# Side-chain substitutions in a nanobody against a thiamine-binding protein domain

The target is a bacterial thiamine-binding protein domain-containing protein, or possibly one domain of it: MIAEISVVPVGEEVDLASHVAKVIKVIHESGLDYKLNAMSTVVEGDSDSVFDLIKKCHNTMLETAQRVYTVIKLDERKDTDKKVKMIEHKVRSAEKELEKILKK

The starting binder is a 124-residue nanobody (VHH): QVQLVESGGGLVQTGDSLRLSCAASGRTSYIQAMGWFRQAPGKERELVAAIYFFDDKTYYADFAKGRFTISRDNAKNMLYLRMSSLKPEDTAVYYCAATEIHWTVLEESSFDYWGQGTQVTVSS

In silico complex, binder last:
């Protein structure tokens, strides 16, 4: 399972970086593969581990923020080939298409 | 979007020390790990050492433990490999590599960006 996770504190709080850093630490400690992006983090792992991590990220933000807005995208395929890592595959596919566009 | 350029390779004698450098340029702020790989003629490319940027945790291949040290200078966007007690079997092309993904297992397929390599030759 791949999940893109965005956990955003809502309100007058301006120190977004410190709140996000606590969530990133939770993701790091999960033992799942992850990619940090500008507005989200992509994680890959088994379904139960990914859902457990999502819950932890949301609740971690709630410990310090009064309101939390969380957006989650999920992508799951039946696991018939455990050699394929989805994080790398999606990024590489988009980069290959961009290279075709930029060659002109 | 990341360019890697290795330097510091050359011809040395058994027992010598050598320091490899890798300059990273472009969009480097998302790099999560870097590593050194080597490929001897007729062999597969193999991991030498790697470092995670999150906590500077390091990993070494068994042949590198105690002889090689990986390090980085974040301010200069430089990765280093200090090699000591060099042996003829260390003769290879050495590659710098980087990834923007925090992989729990680092292997050749984990890395997205590669340098052109630098030759290290260790004579008897």
């Amino acid at each position: 399972m791949i999940a893109e996770i965005s956990v955003v504190p809502v309100g007058e709080e301006v120190d977004l970086a410190s709140h996000v850093a606590k969530v990133i630490k939770v993701i790091h400690e999960s033992g799942l593969d992850y990619k940090l992006n500008a507005m989200s983090t992509v994680v890959e792992g088994d379904s139960d581990s990914v859902f457990d991590l999502i819950k932890k990220c949301h609740n971690t933000m709630l410990e310090t923020a009064q309101r939390v807005y969380t957006v989650i995208k999920l992508d799951e395929r039946k696991d018939t080939d455990k050699k394929v890592k989805m994080i790398e595959h999606k990024v590489r596919s988009a980069e290959k298409e961009l290279e075709k566009i930029l060659k002109k | 979007q990341v360019q890697l350029v290795e330097s510091g390779g050359g011809l040395v004698q058994t027992g010598d020390s050598l320091r490899l450098s890798c300059a990273a340029s472009g969009r480097t702020s998302y790099i999560q790990a870097m590593g050194w790989f080597r490929q001897a003629p007729g062999k597969e490319r193999e991991l030498v050492a790697a470092i995670y940027f999150f906590d500077d945790k390091t990993y070494y291949a068994d042949f590198a433990k105690g002889r090689f040290t990986i390090s980085r200078d974040n301010a200069k966007n430089m990765l280093y490999l200090r090699m000591s007690s060099l042996k003829p079997e260390d003769t290879a092309v050495y590659y710098c590599a980087a990834t923007e993904i925090h992989w729990t297992v680092l292997e050749e397929s984990s890395f997205d960006y590669w340098g052109q390599g630098t030759q290290v030759t260790v004579s008897s």

Numbering runs sequentially along each chain, not by an antibody scheme. All structures and binding outcomes here are computed, not measured.

The site centers on a target strand running from Asp33 to Leu36. The target also presents a helix bearing Ile24 and His28, a loop bearing Lys85, and helical residues Ile87 and Glu88. Of the nanobody's binding loops, CDR1 lies by target Asn37, CDR2 meets the His28 helix, and CDR3 reaches both the strand and target Glu88. Below, residues belong to the binder unless assigned to the target.

## Trial 1: F54W, E107R, S109A

Next to the starting design, the F54W/E107R/S109A variant is predicted to bind better, and it becomes the running best. In CDR2, Trp54 keeps the contacts of Phe54 with target Ile24 and His28, reaches target Lys25, and adds a hydrogen bond to the histidine. In CDR3, Arg107 gives up glutamate's salt bridge to target Lys85, while position 109 still only grazes target Glu88. The larger ring plausibly explains the gain, although it is not tested alone.

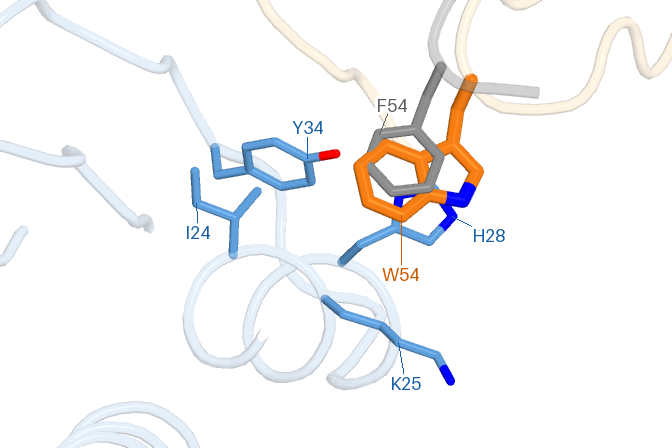
F54W beside target Ile24, Lys25 and His28, with the old side chain gray, the new one orange and target residues blue. Each close-up shows one of several predicted models, with close polar atoms joined by dashes; the discussion ignores those that don't recur across predictions.

## Trial 2: H102K, T104L, A109H

The computed binding call for H102K/T104L/A109H is a large loss. In the running best, His102 lies against target His28 and Tyr34, and Thr104 hydrogen-bonds to target Asp33. The variant cannot be placed reliably, so its contacts are unknown. Losing the ring, the hydroxyl or both may be responsible.

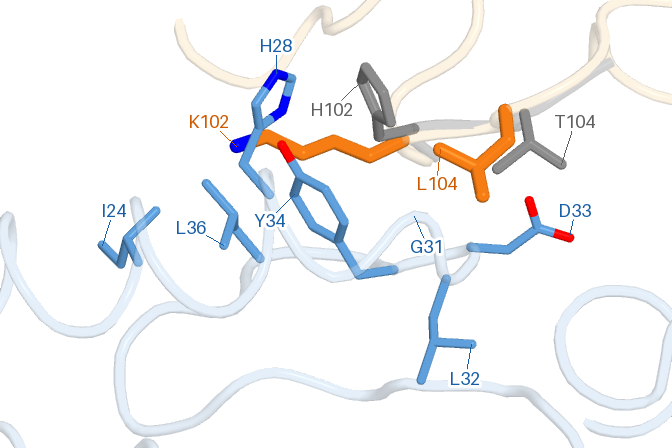
H102K and T104L, overlaid on the running best's pose, near target His28, Asp33 and Tyr34.

## Trial 3: Y30R, A109I

Mutant Y30R/A109I shows diminished predicted binding. Tyr30 in CDR1 rests on target Leu36 and Asn37, whereas Arg30 only brushes them. Ile109, like alanine, hardly reaches target Glu88. A flexible, charged chain probably covers this patch less well than a flat ring.

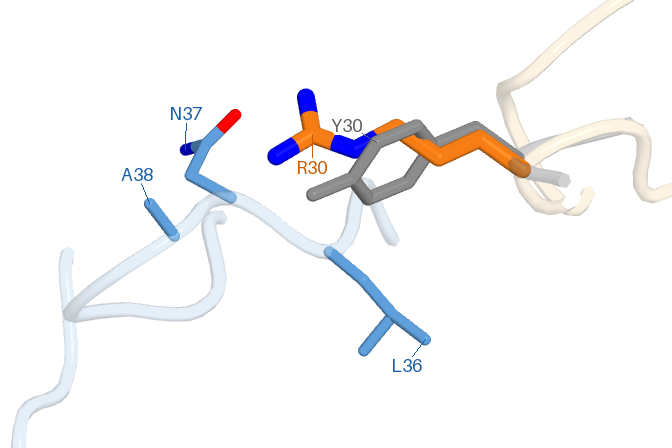
Y30R beside target Leu36, Asn37 and Ala38.

## Trial 4: Q32D, T104I

With Q32D and T104I in place, modelled binding falls sharply, and no dependable pose emerges. Isoleucine keeps the branching of Thr104 but offers no hydroxyl to target Asp33. In CDR1, Asp32 puts a charge where glutamine skims target Tyr34 and Leu36. Either substitution could be costly.

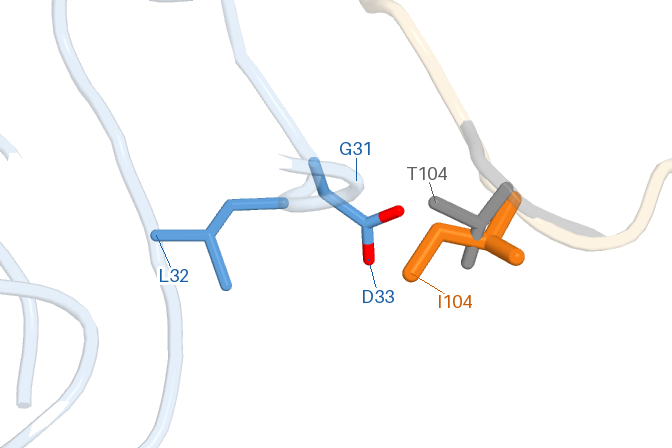
T104I, overlaid on the running best's pose, near target Gly31, Leu32 and Asp33.

## Trial 5: W54H, H102I

The predicted effect of W54H and H102I on binding is strongly detrimental. Trp54 and His102 both press against target His28, and these substitutions shrink one ring and remove the other. The variant's placement is uncertain, but lost aromatic surface is a reasonable explanation.

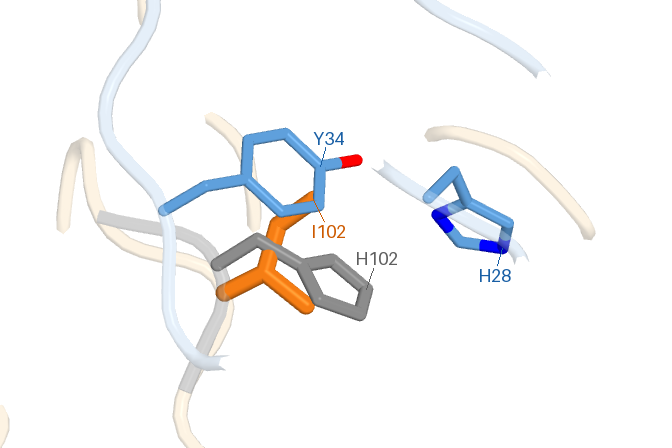
H102I, overlaid on the running best's pose, near target His28 and Tyr34.

## Trial 6: Y30D, W103L, T104L

Next to the running best, the Y30D/W103L/T104L variant is expected to bind far worse. Three contacting side chains change together, including Trp103, which spreads over target Asp33, Lys85 and Glu88. No credible complex results, and the loss cannot be divided among them.

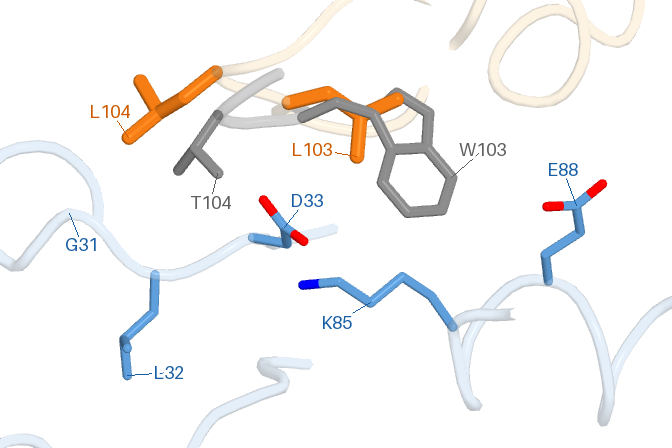
W103L and T104L, overlaid on the running best's pose, near target Asp33, Lys85 and Glu88.

## Trial 7: W103Q, V105K

The computed binding call for W103Q/V105K is a gain, and both substitutions enter the running best. Where tryptophan simply lies against target Asp33 and Glu88, Gln103 hydrogen-bonds to both, which suggests that an amide suits these carboxylates. Position 105 makes no lasting contact as either valine or lysine, though the added charge may contribute.

Neighboring contacts shift too. Arg107 gains a salt bridge to target Glu88 and a hydrogen bond to the backbone of target Lys83, while Thr104 loses its hydrogen bonds to target Asp33.

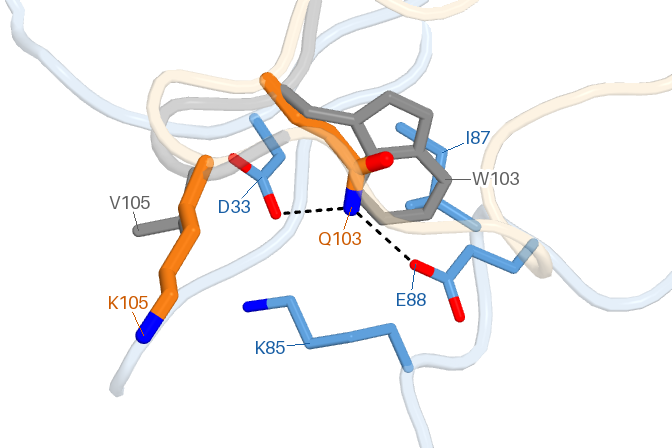
W103Q and V105K with target Asp33, Lys85, Ile87 and Glu88.

## Trial 8: I101H, F111Q

Mutant I101H/F111Q shows greatly diminished predicted binding and cannot be positioned with confidence. Ile101 in CDR3 nestles against target Lys35, Ile87 and Glu88, where a polar ring may fit poorly among the aliphatic parts of those side chains. Phe111 only grazes target Lys90, but it could help to shape the loop.

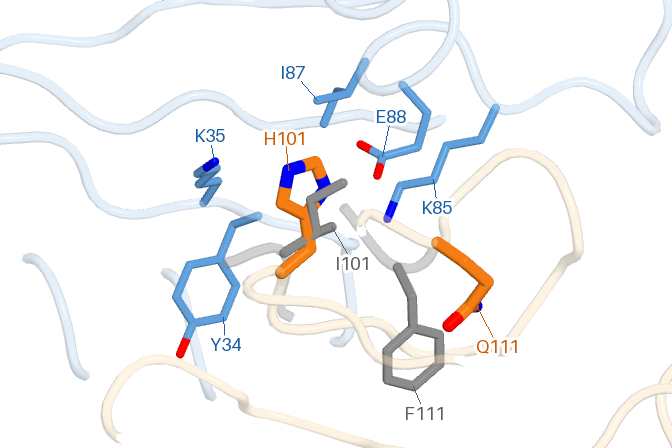
I101H and F111Q with target Lys35, Ile87 and Glu88.

## Trial 9: I101L, A109F

With I101L and A109F in place, expected binding falls steeply, leaving no trustworthy pose. Leucine is about as hydrophobic as isoleucine but branches differently, so the fit against target Ile87 may depend on shape. Alternatively, Phe109 may be too bulky beside target Glu88 and Lys90.

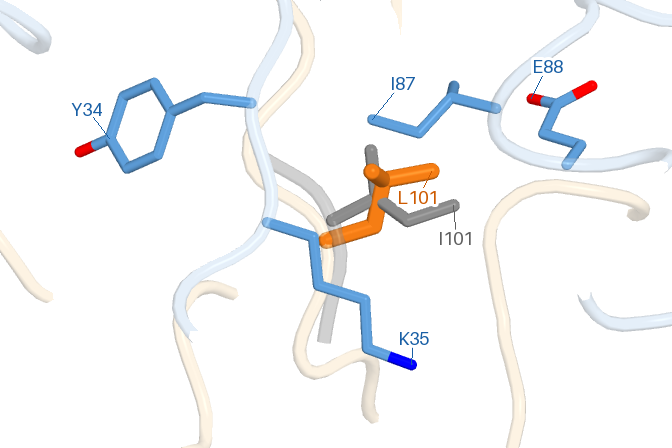
I101L beside target Tyr34, Lys35, Ile87 and Glu88.

## Trial 10: R107E, A109S

The modelled effect of R107E and A109S, both returns to starting residues, is detrimental to binding. Glu107 loses arginine's links to target Lys83 and Glu88, and the hydrogen bonds of Gln103 also disappear. Ser109 remains peripheral. The likely lesson is that, in this version of the loop, target Glu88 favors a positive partner.

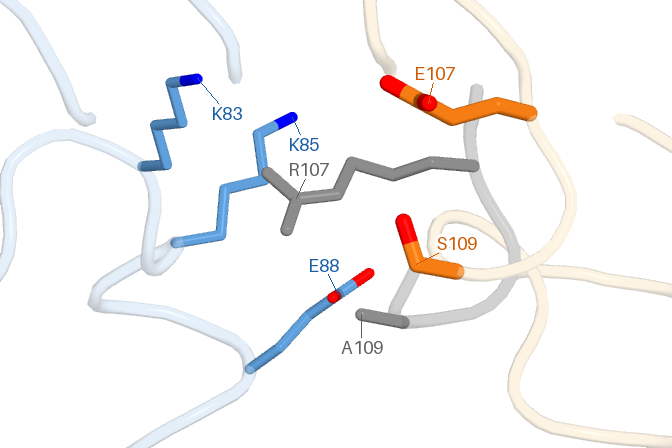
R107E and A109S with target Lys83, Lys85 and Glu88.

## Trial 11: H102Y, Q103S

Next to the running best, the H102Y/Q103S variant is predicted to bind better, and both substitutions are carried forward. Like histidine, Tyr102 lies against target His28 and Tyr34 and forms a main-chain hydrogen bond with the latter. Ser103 keeps a hydrogen bond to target Asp33 but releases target Glu88, while Arg107 settles against target Lys85. A larger ring beside a smaller neighbor may fit better, although the contacts do not clearly explain the gain.

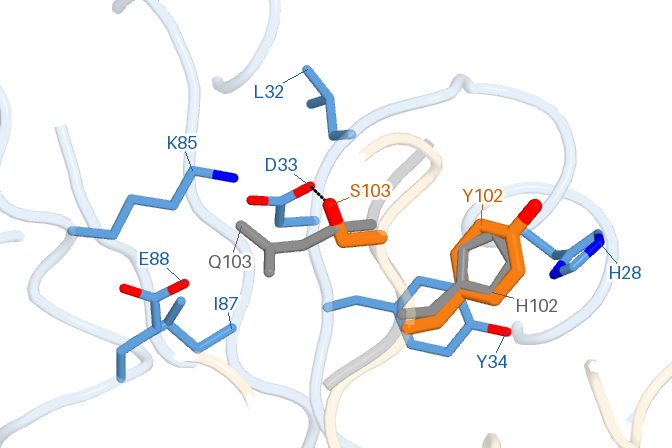
H102Y and Q103S with target His28, Asp33, Tyr34 and Glu88.

## Trial 12: T104A, D112G

The computed binding call for T104A/D112G is a loss. Thr104 now only skims target Gly31 and Asp33, and Asp112 has no stable partner. Their replacements make just glancing contacts, so the interface offers little explanation. Smaller side chains, especially glycine, may leave CDR3 too flexible.

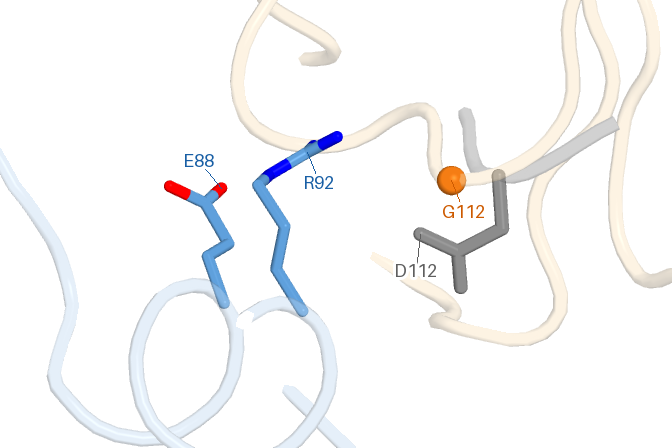
D112G near target Glu88 and Arg92.

## Trial 13: Y30R, Y102R

Mutant Y30R/Y102R shows severely diminished predicted binding, with no reliable placement. Tyr30 is only lightly engaged in the running best, whereas Tyr102 sits against target His28 and Tyr34. Losing the latter ring is the likelier cause, although Y30R also appears in the weaker variant of trial 3.

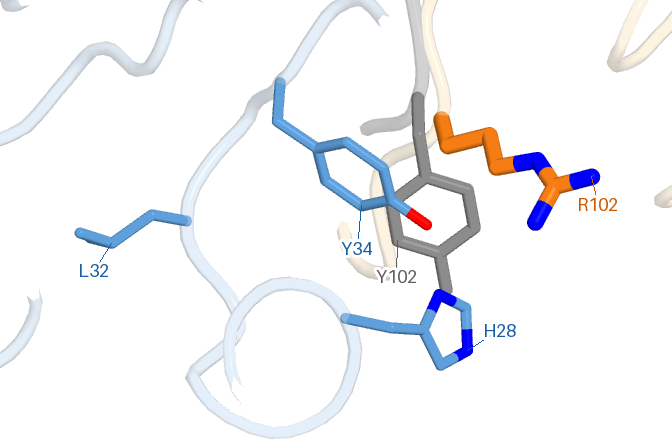
Y102R beside target His28, Leu32 and Tyr34.

## Trial 14: E100F, S110A

With E100F and S110A in place in CDR3, modelled binding falls. Phe100 leans on target Lys35, which Glu100 by now only brushes. Ala110 touches target Glu88 but lacks the hydrogen bond that Ser110 makes to it. Nonpolar contact seems a poor exchange for polar groups beside these charged residues.

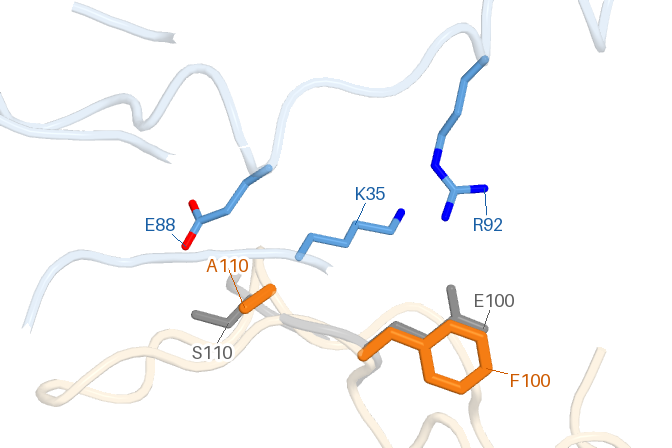
E100F and S110A with target Lys35, Glu88 and Arg92.

## Trial 15: I101T, Y102H, A109S

The predicted effect of I101T/Y102H/A109S on binding is strongly detrimental, and the pose is unresolved. His102 and Ser109 both occur in earlier designs with defined interfaces, so suspicion falls on Thr101. It branches like isoleucine but offers less hydrophobic surface to target Lys35 and Ile87.

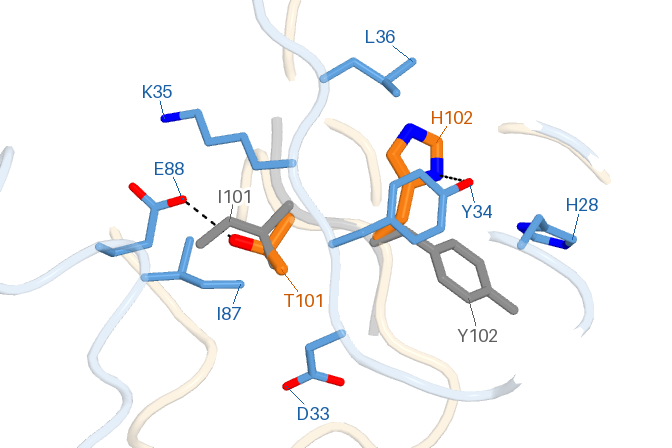
I101T and Y102H with target His28, Tyr34, Lys35 and Ile87.

## Trial 16: Q32L, Y102L, D112K

Next to the running best, the Q32L/Y102L/D112K variant is expected to bind far worse. Gln32 and Tyr102 both contact target Tyr34 beforehand, and no convincing pose remains afterward. Hydrophobicity alone may be insufficient there, although the charge reversal at position 112 clouds that inference.

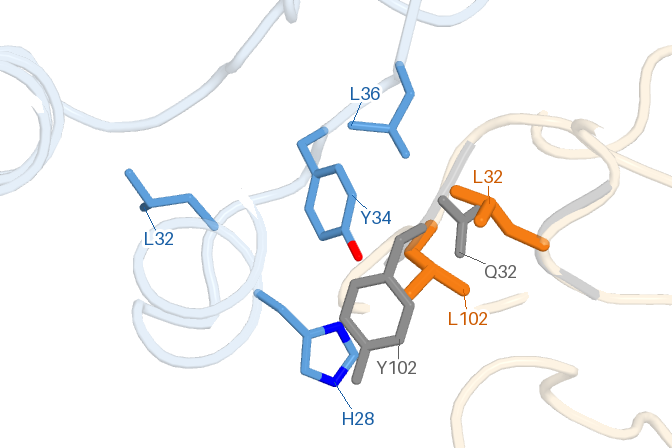
Q32L and Y102L, overlaid on the running best's pose, near target His28, Tyr34 and Leu36.

## Trial 17: Q32G, F111Y

The computed binding call for Q32G/F111Y is a large loss, with no well-defined complex. Glycine removes the side chain that rests on target Tyr34 and may loosen CDR1. Phe111 has no persistent target contact, so any effect of the added hydroxyl is probably indirect.

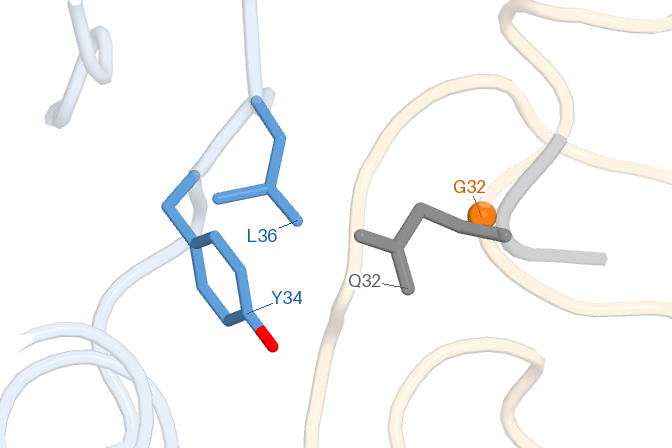
Q32G beside target Tyr34 and Leu36.

## Trial 18: S103R, F111G

Mutant S103R/F111G shows greatly diminished predicted binding, and its contacts cannot be assigned. Ser103 hydrogen-bonds to target Asp33, but this position also accommodates tryptophan earlier, so arginine's size alone is a weak explanation. Its charge near target Lys85, or lost loop support from Phe111, may matter more.

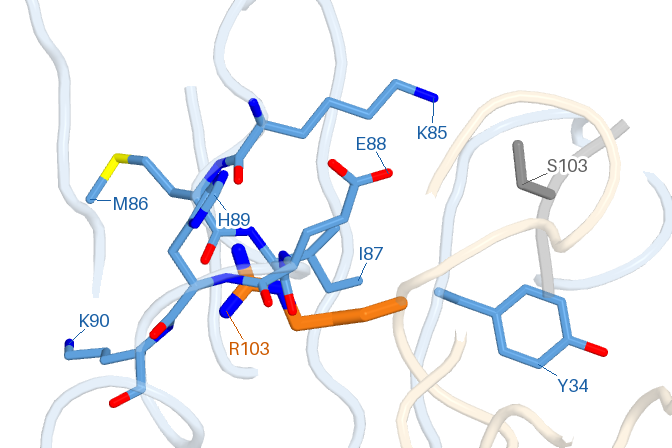
S103R, overlaid on the running best's pose, near target Tyr34, Lys85, Ile87 and Glu88.

## Trial 19: W54S, R107H

With W54S and R107H in place, modelled binding falls sharply. Ser54 retains only a faint touch on target His28, giving up tryptophan's coverage of the helix. His107 scarcely reaches target Glu88 and loses both the salt bridge and the hydrogen bond to target Lys83. Both replacements appear too short to engage their partners.

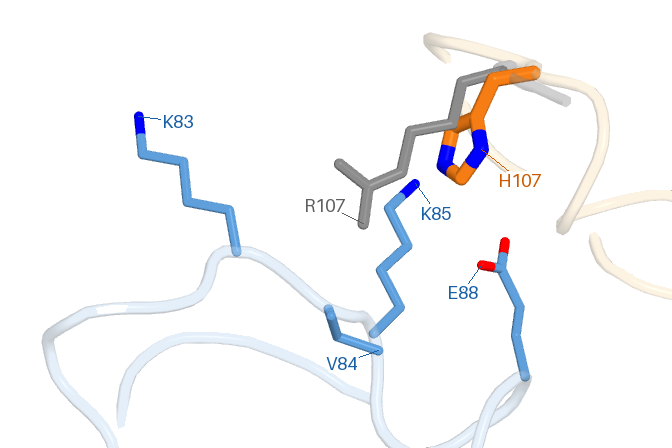
R107H near target Lys83, Val84, Lys85 and Glu88.

## What the target wants from a binder

The overall best design comes from trial 11 and carries F54W, H102Y, W103S, V105K, E107R and S109A. It is predicted to bind far better than the starting design, with moderate confidence in the modelled interface.

Its sequence is: QVQLVESGGGLVQTGDSLRLSCAASGRTSYIQAMGWFRQAPGKERELVAAIYFWDDKTYYADFAKGRFTISRDNAKNMLYLRMSSLKPEDTAVYYCAATEIYSTKLREASFDYWGQGTQVTVSS

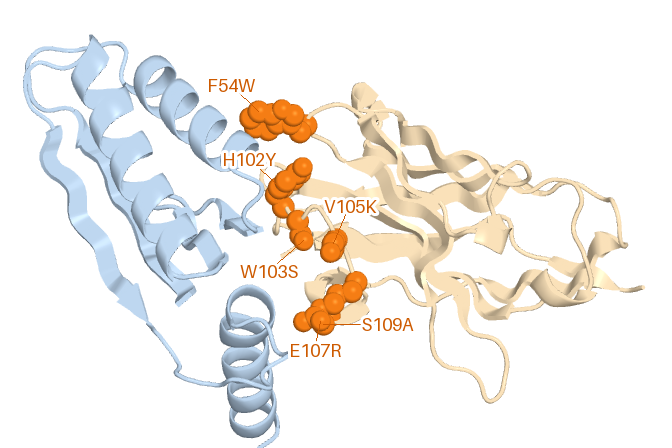
The final complex, with the target pale blue, the binder pale orange and side chains that differ from the start as orange spheres.

Because every trial combines substitutions, preferences at single positions remain inferences. The predictions favor tryptophan at 54 against the target's His28 helix, isoleucine at 101 against target Lys35 and Ile87, and an aromatic ring at 102 that joins Gln32 on target Tyr34. Around this core they favor polar partners for the target's acids: a neutral hydrogen-bonding side chain at 103 for target Asp33, and Arg107 and Ser110 for target Glu88.

They disfavor a smaller residue at 54, an aliphatic or long basic residue at 102, and even a conservative replacement for Ile101. Every variant that alters Tyr30, Gln32, Thr104 or Phe111 also fares worse, so the predictions favor keeping these residues, even where their direct contact with the target is slight.